# Reading an antibody interface on an acyl carrier protein

The surface this antibody covers is a largely helical, strongly acidic face of an acyl carrier protein from Collimonas. Aspartates and glutamates surround a few exposed hydrophobic side chains, with loops on either flank.

Target sequence: MSAADTTTIRIRERVLSILADELAHPGEPLDVYVPISALGADSLDAIELTMEVESELKISFSDDEWFAADMTAMQIVERVVAKVNAV

The binder is an antibody Fv with a heavy chain (HC) and a light chain (LC), each numbered sequentially.

Starting design: VH: QVQLVQSGAEVKKPGSSVKVSCKASGGNFNSYIIGWVRQAPGQGLEWVGSVRVARGKTNYARKFQGRVTITADKSSNIAYMELTSLRFEDTAVYYCARGLSESEGPSKRSTLRNFAVWGQGTTVTVSS VL: QSALTQPPSASGSPGQSVTISCTGTYNDIGRYDYVSWYQQHAGKVPKLMIFEVSKRPSGVPDRFSGSKSGNTASLTVSGLQAEDEADYYCSSPGSRVTIRVFGGGTKLTVL

Here is the predicted structure of the unmutated complex.
């Protein structure tokens, strides 16, 4: 397993932890395959999740990269990994 | 022009409850996050909590968890803060506030991270 | 949540510069770049002077500036004027971006 693969796994885990803290029901795993709107998130939740991820990872998303309520947790993770790898 | 107008002063006994109102005029109330900040006499600002008007979702300071309820009535454009089991140390001016609007700040982030517009404050006095 | 620590008072003469510090932890000021500063004249409501560490709302003069290093944010007021005499409060997200904490406040006196 390469250093890049280990970094990607750690980023995925950190992002999923943030999403689970905000979106998961107590005692249940986060469903990563449905839009976060199906988990009760609205557009302001998506903005707040974007801000939390930016702070956790010390990165900055442009306005067109912000998370949206119609994204799944998996799509959010992919966007974050892509952002970190582009830096 | 957005204004936040709060209900009048209250005098309460220990152990009772108080409910303060905050009426918003102008702007889009459903898009707001309304925060509540208190200031005891001669003391500093202390965050109590907030409500996201559109979905009624709340966040509370740990100190107030279990005693505070913050709500919003979209039909009347009024947010409320109710504090129960009042103590002498709850004597304070209670402010409602909201962040910068899209026209006032450089990005959507700016609307969520600060208190740009303040109500006039509501004095709550807890005395026996 | 930890309180943010500010000096209880600061002073300067007209035309001078004064810097007010705001010290937190890695869980608030260290973690987030969303420090705000509020000015409160006696008997008045607070006014937002600085947001996002160093940005000024429209209408706030550029002699008010903000910065941050590590767990400490700073407000600098240059070219002091009599009307700058007020209480100043810092604020940051706490354990989450949705949670807020304030500093204890600094009374600025213009001599």
């Amino acid at each position: 397993m390469s250093a890049a693969d280990t970094t990607t796994i750690r980023i995925r885990e950190r992002v999923l932890s943030i999403l689970a803290d905000e979106l998961a029901h107590p005692g249940e795993p986060l469903d990563v395959y449905v839009p976060i709107s199906a988990l009760g998130a609205d557009s302001l939740d998506a903005i707040e999740l974007t801000m939390e991820v930016e702070s956790e990872l010390k990165i900055s998303f442009s306005d067109d990269e912000w998370f949206a309520a119609d994204m799944t947790a998996m799509q959010i993770v992919e966007r974050v990994v892509a952002k970190v790898n582009a830096v | 022009q957005v204004q936040l107008v709060q209900s009048g002063a209250e005098v309460k006994k220990p152990g009772s409850s108080v409910k303060v109102s905050c009426k918003a005029s102008g702007g889009n109330f459903n898009s707001y996050i309304i925060g509540w900040v208190r200031q005891a006499p001669g003391q500093g600002l202390e965050w109590v909590g907030s409500v996201r008007v559109a979905r009624g979702k709340t966040n509370y300071a740990r100190k107030f968890q279990g005693r505070v309820t913050i709500t919003a009535d979209k039909s009347s454009n009024i947010a409320y803060m109710e504090l129960t089991s009042l103590r002498f140390e709850d004597t304070a001016v209670y402010y409602c506030a909201r962040g910068l609007s899209e026209s006032e700040g450089p990005s959507k982030r700016s609307t969520l991270r600060n208190f740009a517009v303040w109500g006039q404050g509501t004095t709550v006095t807890v005395s026996s | 949540q930890s309180a943010l620590t500010q000096p209880p008072s600061a002073s300067g003469s007209p035309g001078q510069s004064v810097t007010i510090s705001c010290t937190g932890t890695y869980n608030d000021i260290g973690r987030y770049d969303y420090v705000s500063w509020y000015q409160q004249h006696a008997g008045k409501v607070p006014k937002l002077m600085i947001f996002e560490v160093s940005k000024r709302p429209s209408g706030v003069p550029d002699r008010f500036s903000g910065s941050k290093s590590g767990n400490t944010a700073s407000l600098t007021v240059s070219g002091l004027q009599a009307e700058d005499e007020a209480d100043y409060y810092c604020s940051s997200p706490g354990s989450r971006v949705t949670i807020r904490v304030f500093g204890g406040g600094t009374k600025l006196t213009v001599l």

All structures and binding outcomes here are computed; none has been measured. Each variant is built on and compared with the template, the best design so far.

## HC S31T

HC Ser31, in CDR-H1, grazes target Leu44. Is there any binding penalty from threonine here?

Result: None is predicted, and no bonus either, so the template stays. Thr31 also just brushes Leu44, suggesting that this position is too peripheral for an extra methyl group to matter.

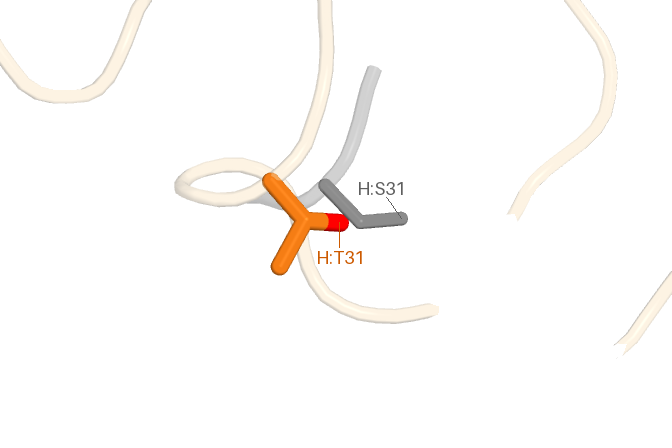
HC S31T, with no target residue close enough to draw; close-ups show old side chains gray, new ones orange and target residues blue. The close-ups each come from a single predicted structure, whose polar contacts are dashed; only those that persist from model to model count as bonds in the text.

## HC R55F

HC Arg55, in CDR-H2, rests against target Asp42, forms a salt bridge with it and hydrogen-bonds to the Gly40 backbone. Does phenylalanine give the target a stronger partner?

Result: No, a weaker one is predicted, and the swap is dropped. The variant has no reliable modelled pose. A bulky ring unable to donate hydrogen bonds probably suits this polar loop poorly.

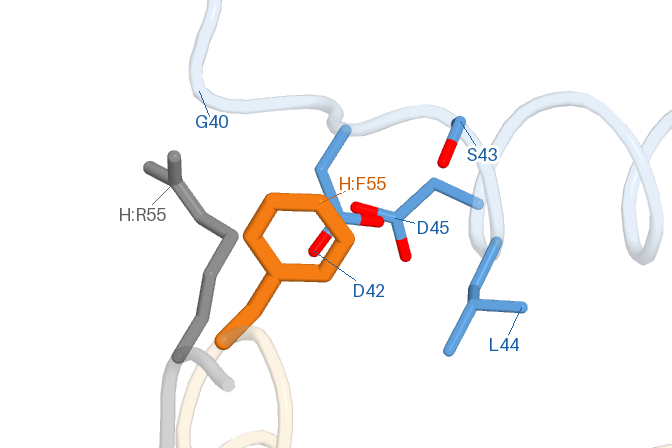
HC R55F laid onto the template's pose, with target Gly40, Asp42, Ser43, Leu44 and Asp45.

## LC Y32V

LC Tyr32, in CDR-L1, lies against target Glu52 and Ser55 and hydrogen-bonds to Glu52. Were the binder to carry valine, how would it fare?

Result: Likely worse than the template, which stays. No dependable pose emerges, but valine plausibly lacks both the reach and the hydroxyl to engage Glu52.

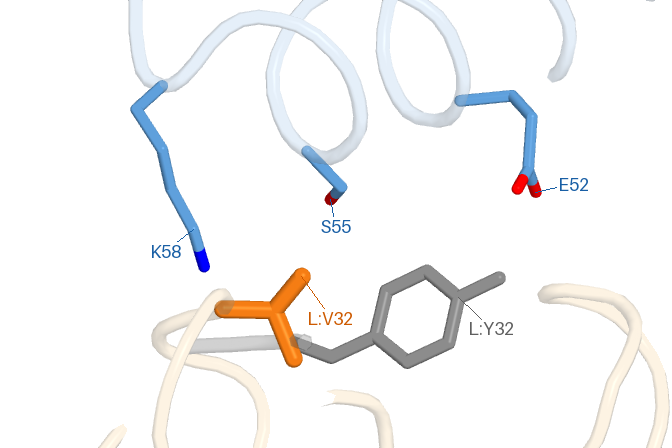
LC Y32V laid onto the template's pose, with target Glu52, Ser55 and Lys58.

## HC R52F/R109L

HC Arg52, in CDR-H2, forms salt bridges with target Asp42, Asp45 and Glu48 and touches Leu44. HC Arg109, in CDR-H3, lies on target Met51 and Trp66, pairs with Glu54 and hydrogen-bonds to the Phe61 backbone. Are two hydrophobic replacements worth it?

Result: Probably not; binding is predicted to fall sharply, and neither is kept. The pose is uncertain. Removing two positive charges from among so many carboxylates is a likely cause, though their shares cannot be separated.

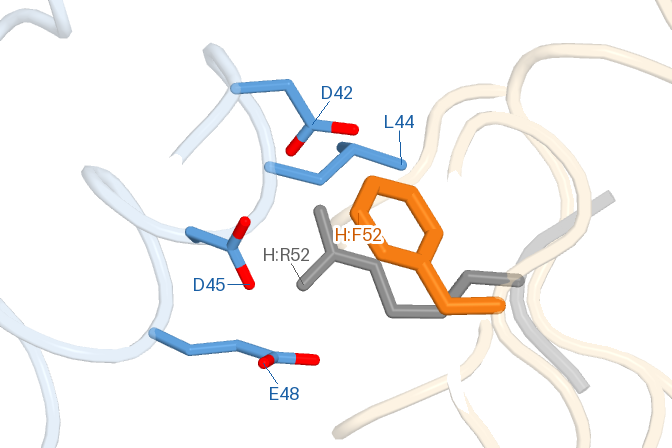
HC R52F, from the double variant laid onto the template's pose, with target Asp42, Leu44, Asp45 and Glu48.

## LC Y34W

LC Tyr34, in CDR-L1, sits against target Met51. Does tryptophan carry a binding penalty?

Result: Neither penalty nor bonus is expected, so tyrosine stays. Trp34 still covers Met51, and either ring seems to serve. Elsewhere, new contacts, including a hydrogen bond from LC Tyr32 to target Glu54, may offset lost CDR-H3 packing on target Ile47 and Met51.

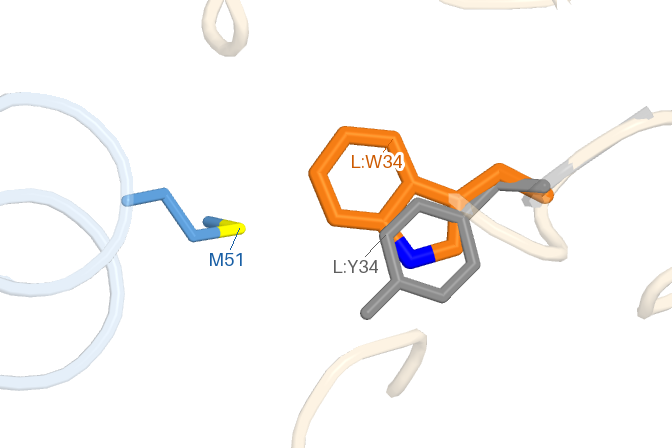
LC Y34W, with the old binder laid onto the new pose, beside target Met51.

## HC R113N

HC Arg113, in CDR-H3, leans on target Met51 and has no salt bridge. Would asparagine make a stronger partner?

Result: Yes, a stronger one is predicted, and this becomes the template. Asn113 hardly reaches Met51, and LC Arg96 loses its salt bridge to target Asp21, so the contacts do not explain the gain. Perhaps a long, charged side chain is costly to fit here.

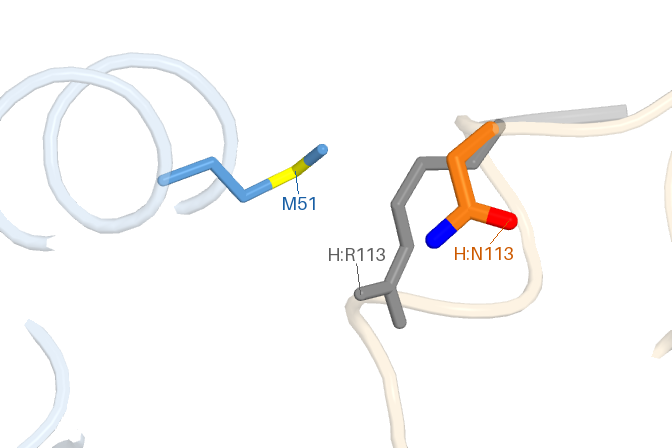
HC R113N beside target Met51.

## HC R52S/LC V97E/LC T98N

HC Arg52 bridges three target carboxylates. In CDR-L3, LC Val97 nestles against target Glu48 and Met51, its backbone hydrogen-bonding to Glu52, while LC Thr98 touches Glu48. How would the binder fare with serine, glutamate and asparagine in their places?

Result: Likely far worse, and all three are discarded. No trustworthy pose is found. Losing a positive charge while adding a negative one probably clashes with this acidic face, but no swap can be blamed alone.

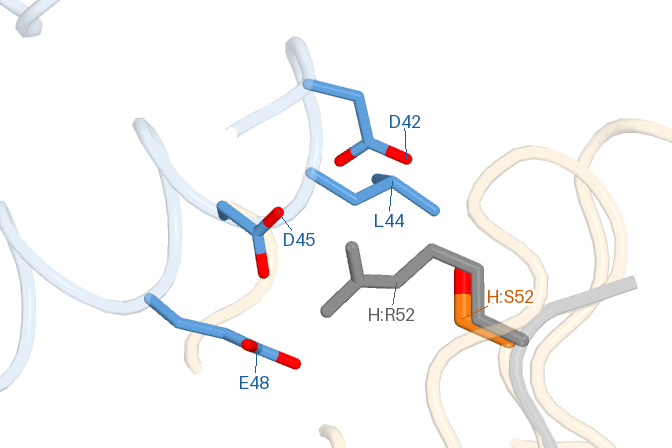
HC R52S, from the triple variant laid onto the template's pose, with target Asp42, Leu44, Asp45 and Glu48.

## HC K108R/LC T98S

HC Lys108, in CDR-H3, lies across target Ile47 and Trp66, and LC Thr98 contacts target Glu48. Is this conservative pair worth making?

Result: Probably, yes. A gain in binding is predicted, and both swaps join the template. Arg108 keeps the packing and adds a hydrogen bond to the target Asp63 backbone, while Ser98 only skims Glu48. Arginine's longer reach may help, although either swap could be responsible.

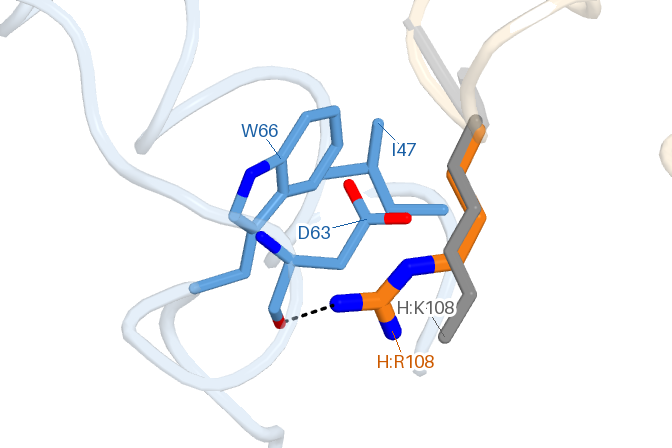
HC K108R with target Ile47, Asp63 and Trp66.

## HC R108K/HC N113D/LC Y32F

HC Arg108 contacts target Ile47, Trp66 and Asp63, HC Asn113 grazes Met51, and LC Tyr32 engages Glu52 and Ser55. Is there a penalty for lysine, aspartate and phenylalanine together?

Result: Yes, a large predicted penalty; the template stands. Lys108 loses the Asp63 bond, Asp113 makes no lasting contact, and Phe32 keeps only Ser55. CDR-L1 also loses its backbone bonds to target Lys58. Lost hydrogen bonds and added negative charge may both contribute.

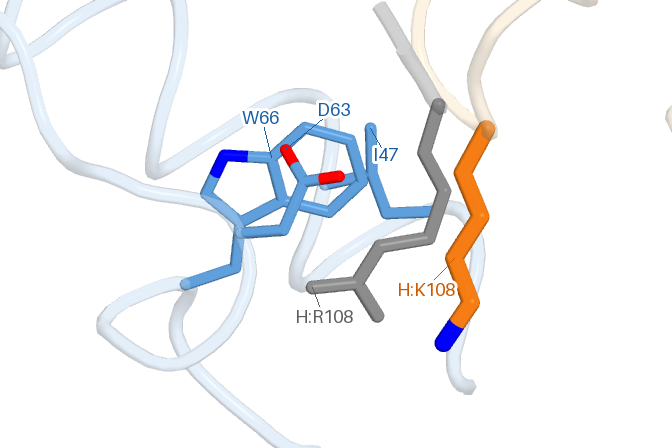
HC R108K with target Ile47, Asp63 and Trp66.

## HC I33P/N113R

HC Ile33, in CDR-H1, rests on target Leu44, and HC Asn113 sits at the edge of Met51. Do proline and a restored arginine give the target a stronger partner?

Result: No, a weaker one is expected, and both are dropped. Pro33 still meets Leu44, and Arg113 regains Met51 and even pairs with target Glu48. Extra contacts evidently guarantee nothing. The loss fits the earlier preference for asparagine over arginine, though proline may also strain its surroundings.

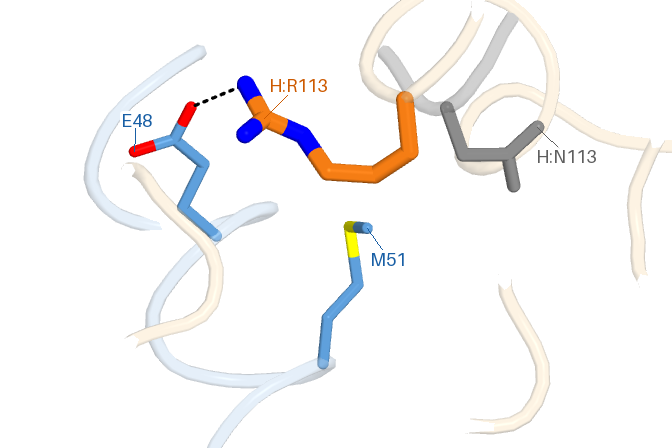
HC N113R with target Glu48 and Met51.

## HC P106G/LC Y32F

HC Pro106, in CDR-H3, has no stable target contact, whereas LC Tyr32 hydrogen-bonds to target Glu52. How would a binder with glycine and phenylalanine compare?

Result: Likely worse, so the template is unchanged. Gly106 makes no steady contact either, Phe32 loses Glu52, and HC Arg109 loses its bond to the target Phe61 backbone. The missing hydroxyl is a recurring suspect, but glycine could also loosen CDR-H3.

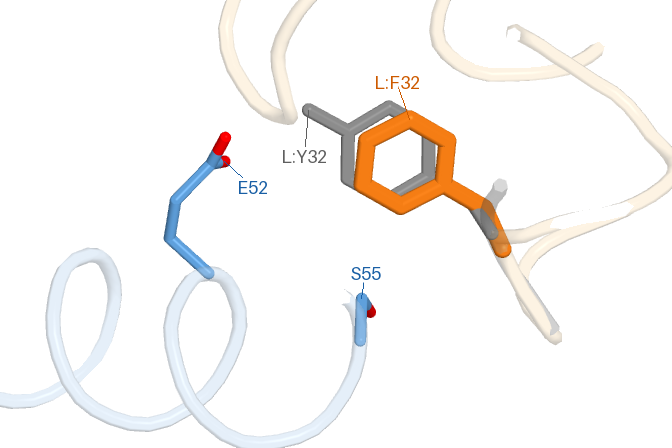
LC Y32F with target Glu52 and Ser55.

## HC N113T

HC Asn113 makes only glancing contact with target Met51. Is threonine worth a try?

Result: Not for binding; no change is expected, and asparagine stays. Thr113 touches Met51 just as lightly, suggesting that small, neutral, polar side chains are interchangeable here.

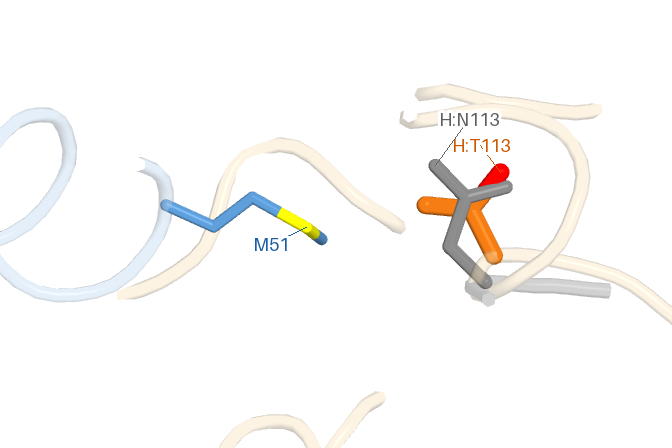
HC N113T beside target Met51.

## HC R55S/T111L/N113T

In the current template, HC Arg55 merely rests against target Asp42. HC Thr111, in CDR-H3, has no consistent contact, and HC Asn113 brushes target Met51. Any penalty from serine, leucine and threonine?

Result: None; a bonus is predicted, and all three enter the template. Ser55 hydrogen-bonds to Asp42, Leu111 grazes target Leu44, and Thr113 still skims Met51. Since N113T alone made no difference, the gain probably involves one or both of the others. Serine offers Asp42 a compact donor, which phenylalanine could not.

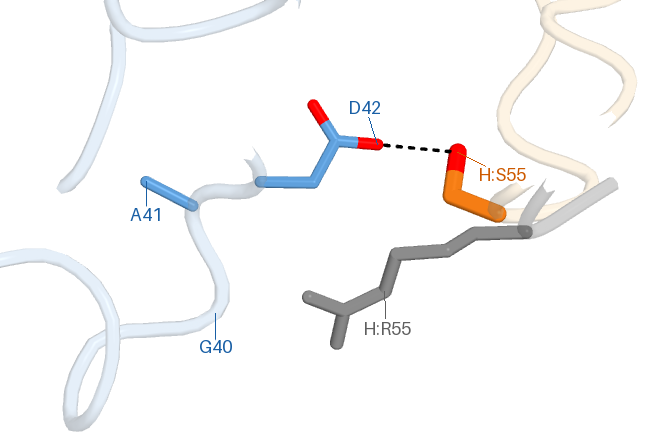
HC R55S with target Gly40, Ala41 and Asp42.

## LC V97N

LC Val97 fits against target Glu48, Met51 and Glu52, with a backbone hydrogen bond to Glu52. Does asparagine make the binder a stronger partner?

Result: No, a much weaker one is predicted, so valine stays. Asn97 still touches Glu48 and Met51, and its side chain hydrogen-bonds to Glu52, but the packing and backbone bond there are gone. Burying a polar amide beside methionine may cost more than the new bond repays.

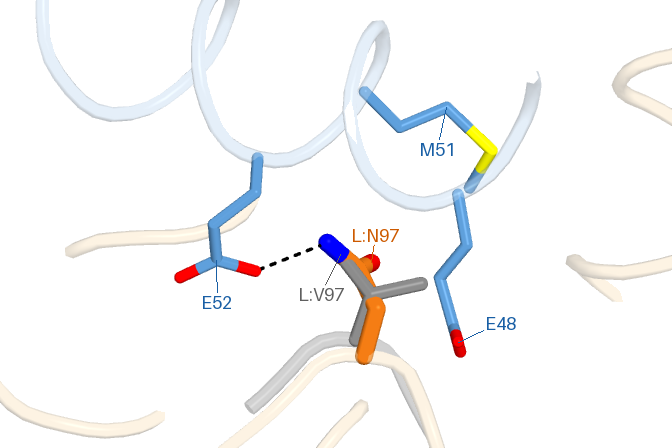
LC V97N with target Glu48, Met51 and Glu52.

## LC S95N/R100K

LC Ser95 and Arg100, both in CDR-L3, make no sustained target contact. How would the binder fare with asparagine and lysine?

Result: Likely on par with the template, which is retained. Neither new residue engages the target. LC Arg31 loses its salt bridges to target Glu52 and Glu56 without evident cost, so these may be dispensable.

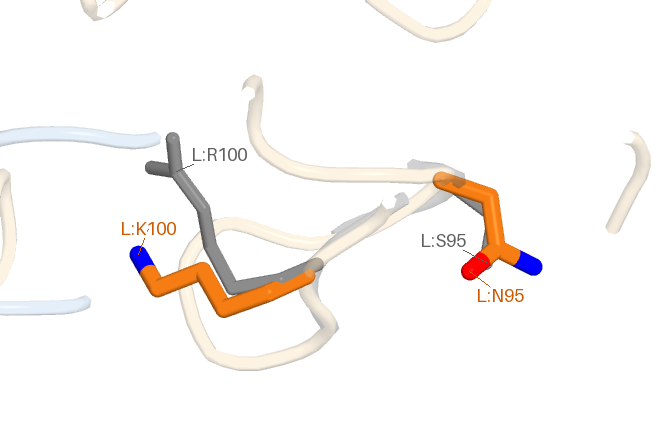
LC S95N/R100K, with no target residue close enough to draw.

## HC R52K/LC Y34E

HC Arg52 now touches target Leu44 and pairs with Asp45 and Glu48, while LC Tyr34 covers target Met51. Are lysine and glutamate worth it?

Result: Probably not; predicted binding drops steeply, and both are rejected. Lys52 preserves both salt bridges, but Glu34 loses Met51, and backbone bonds to target Gly40 and Phe61 disappear elsewhere. Trading a ring for a carboxylate near an acidic helix is a plausible cause, though lysine is not cleared.

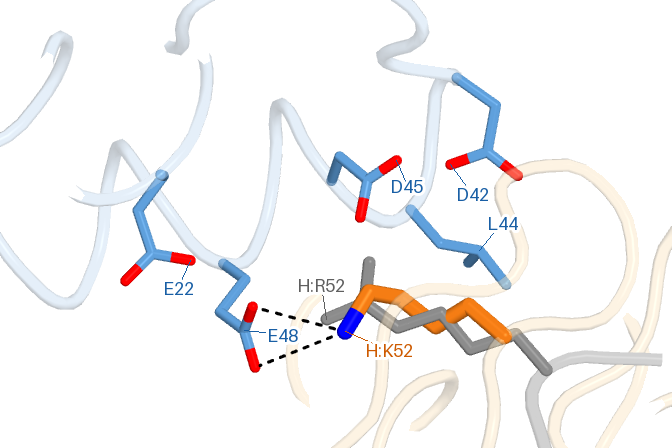
HC R52K with target Glu22, Asp42, Leu44, Asp45 and Glu48.

## What this target wants

The best design carries HC R55S/K108R/T111L/R113T and LC T98S. It has a confidently modelled interface and is predicted to bind far better than the start.

Final design: VH: QVQLVQSGAEVKKPGSSVKVSCKASGGNFNSYIIGWVRQAPGQGLEWVGSVRVASGKTNYARKFQGRVTITADKSSNIAYMELTSLRFEDTAVYYCARGLSESEGPSRRSLLTNFAVWGQGTTVTVSS VL: QSALTQPPSASGSPGQSVTISCTGTYNDIGRYDYVSWYQQHAGKVPKLMIFEVSKRPSGVPDRFSGSKSGNTASLTVSGLQAEDEADYYCSSPGSRVSIRVFGGGTKLTVL

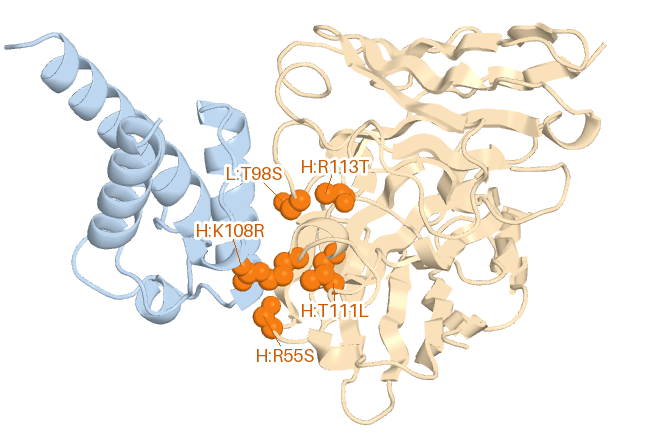
The whole final complex, target pale blue and binder pale orange, with side chains that differ from the start as orange spheres.

The predictions favor positive charges that meet specific target carboxylates: HC Arg52 with Asp45 and Glu48, HC Lys57 with Asp45, and HC Arg109 with Glu54. Every variant replacing Arg52 or Arg109 scores far worse, though always alongside other swaps.

The target's hydrophobic patch calls for nonpolar cover. HC Arg108 lays its long side chain over Ile47 and Trp66, while HC Leu112, LC Val97 and an aromatic ring at LC 34 surround Met51. Hydroxyl groups appear to suit the neighboring acids, with LC Tyr32 bonding to target Glu52, HC Ser55 to Asp42 and LC Ser98 to Glu48. At HC 113, a small neutral residue is preferred to arginine.

The predictions argue against phenylalanine at HC 55, a polar replacement for LC Val97 and removing the LC Tyr32 hydroxyl. New acidic side chains facing this surface also look best avoided, as every combination containing one is predicted to bind far worse.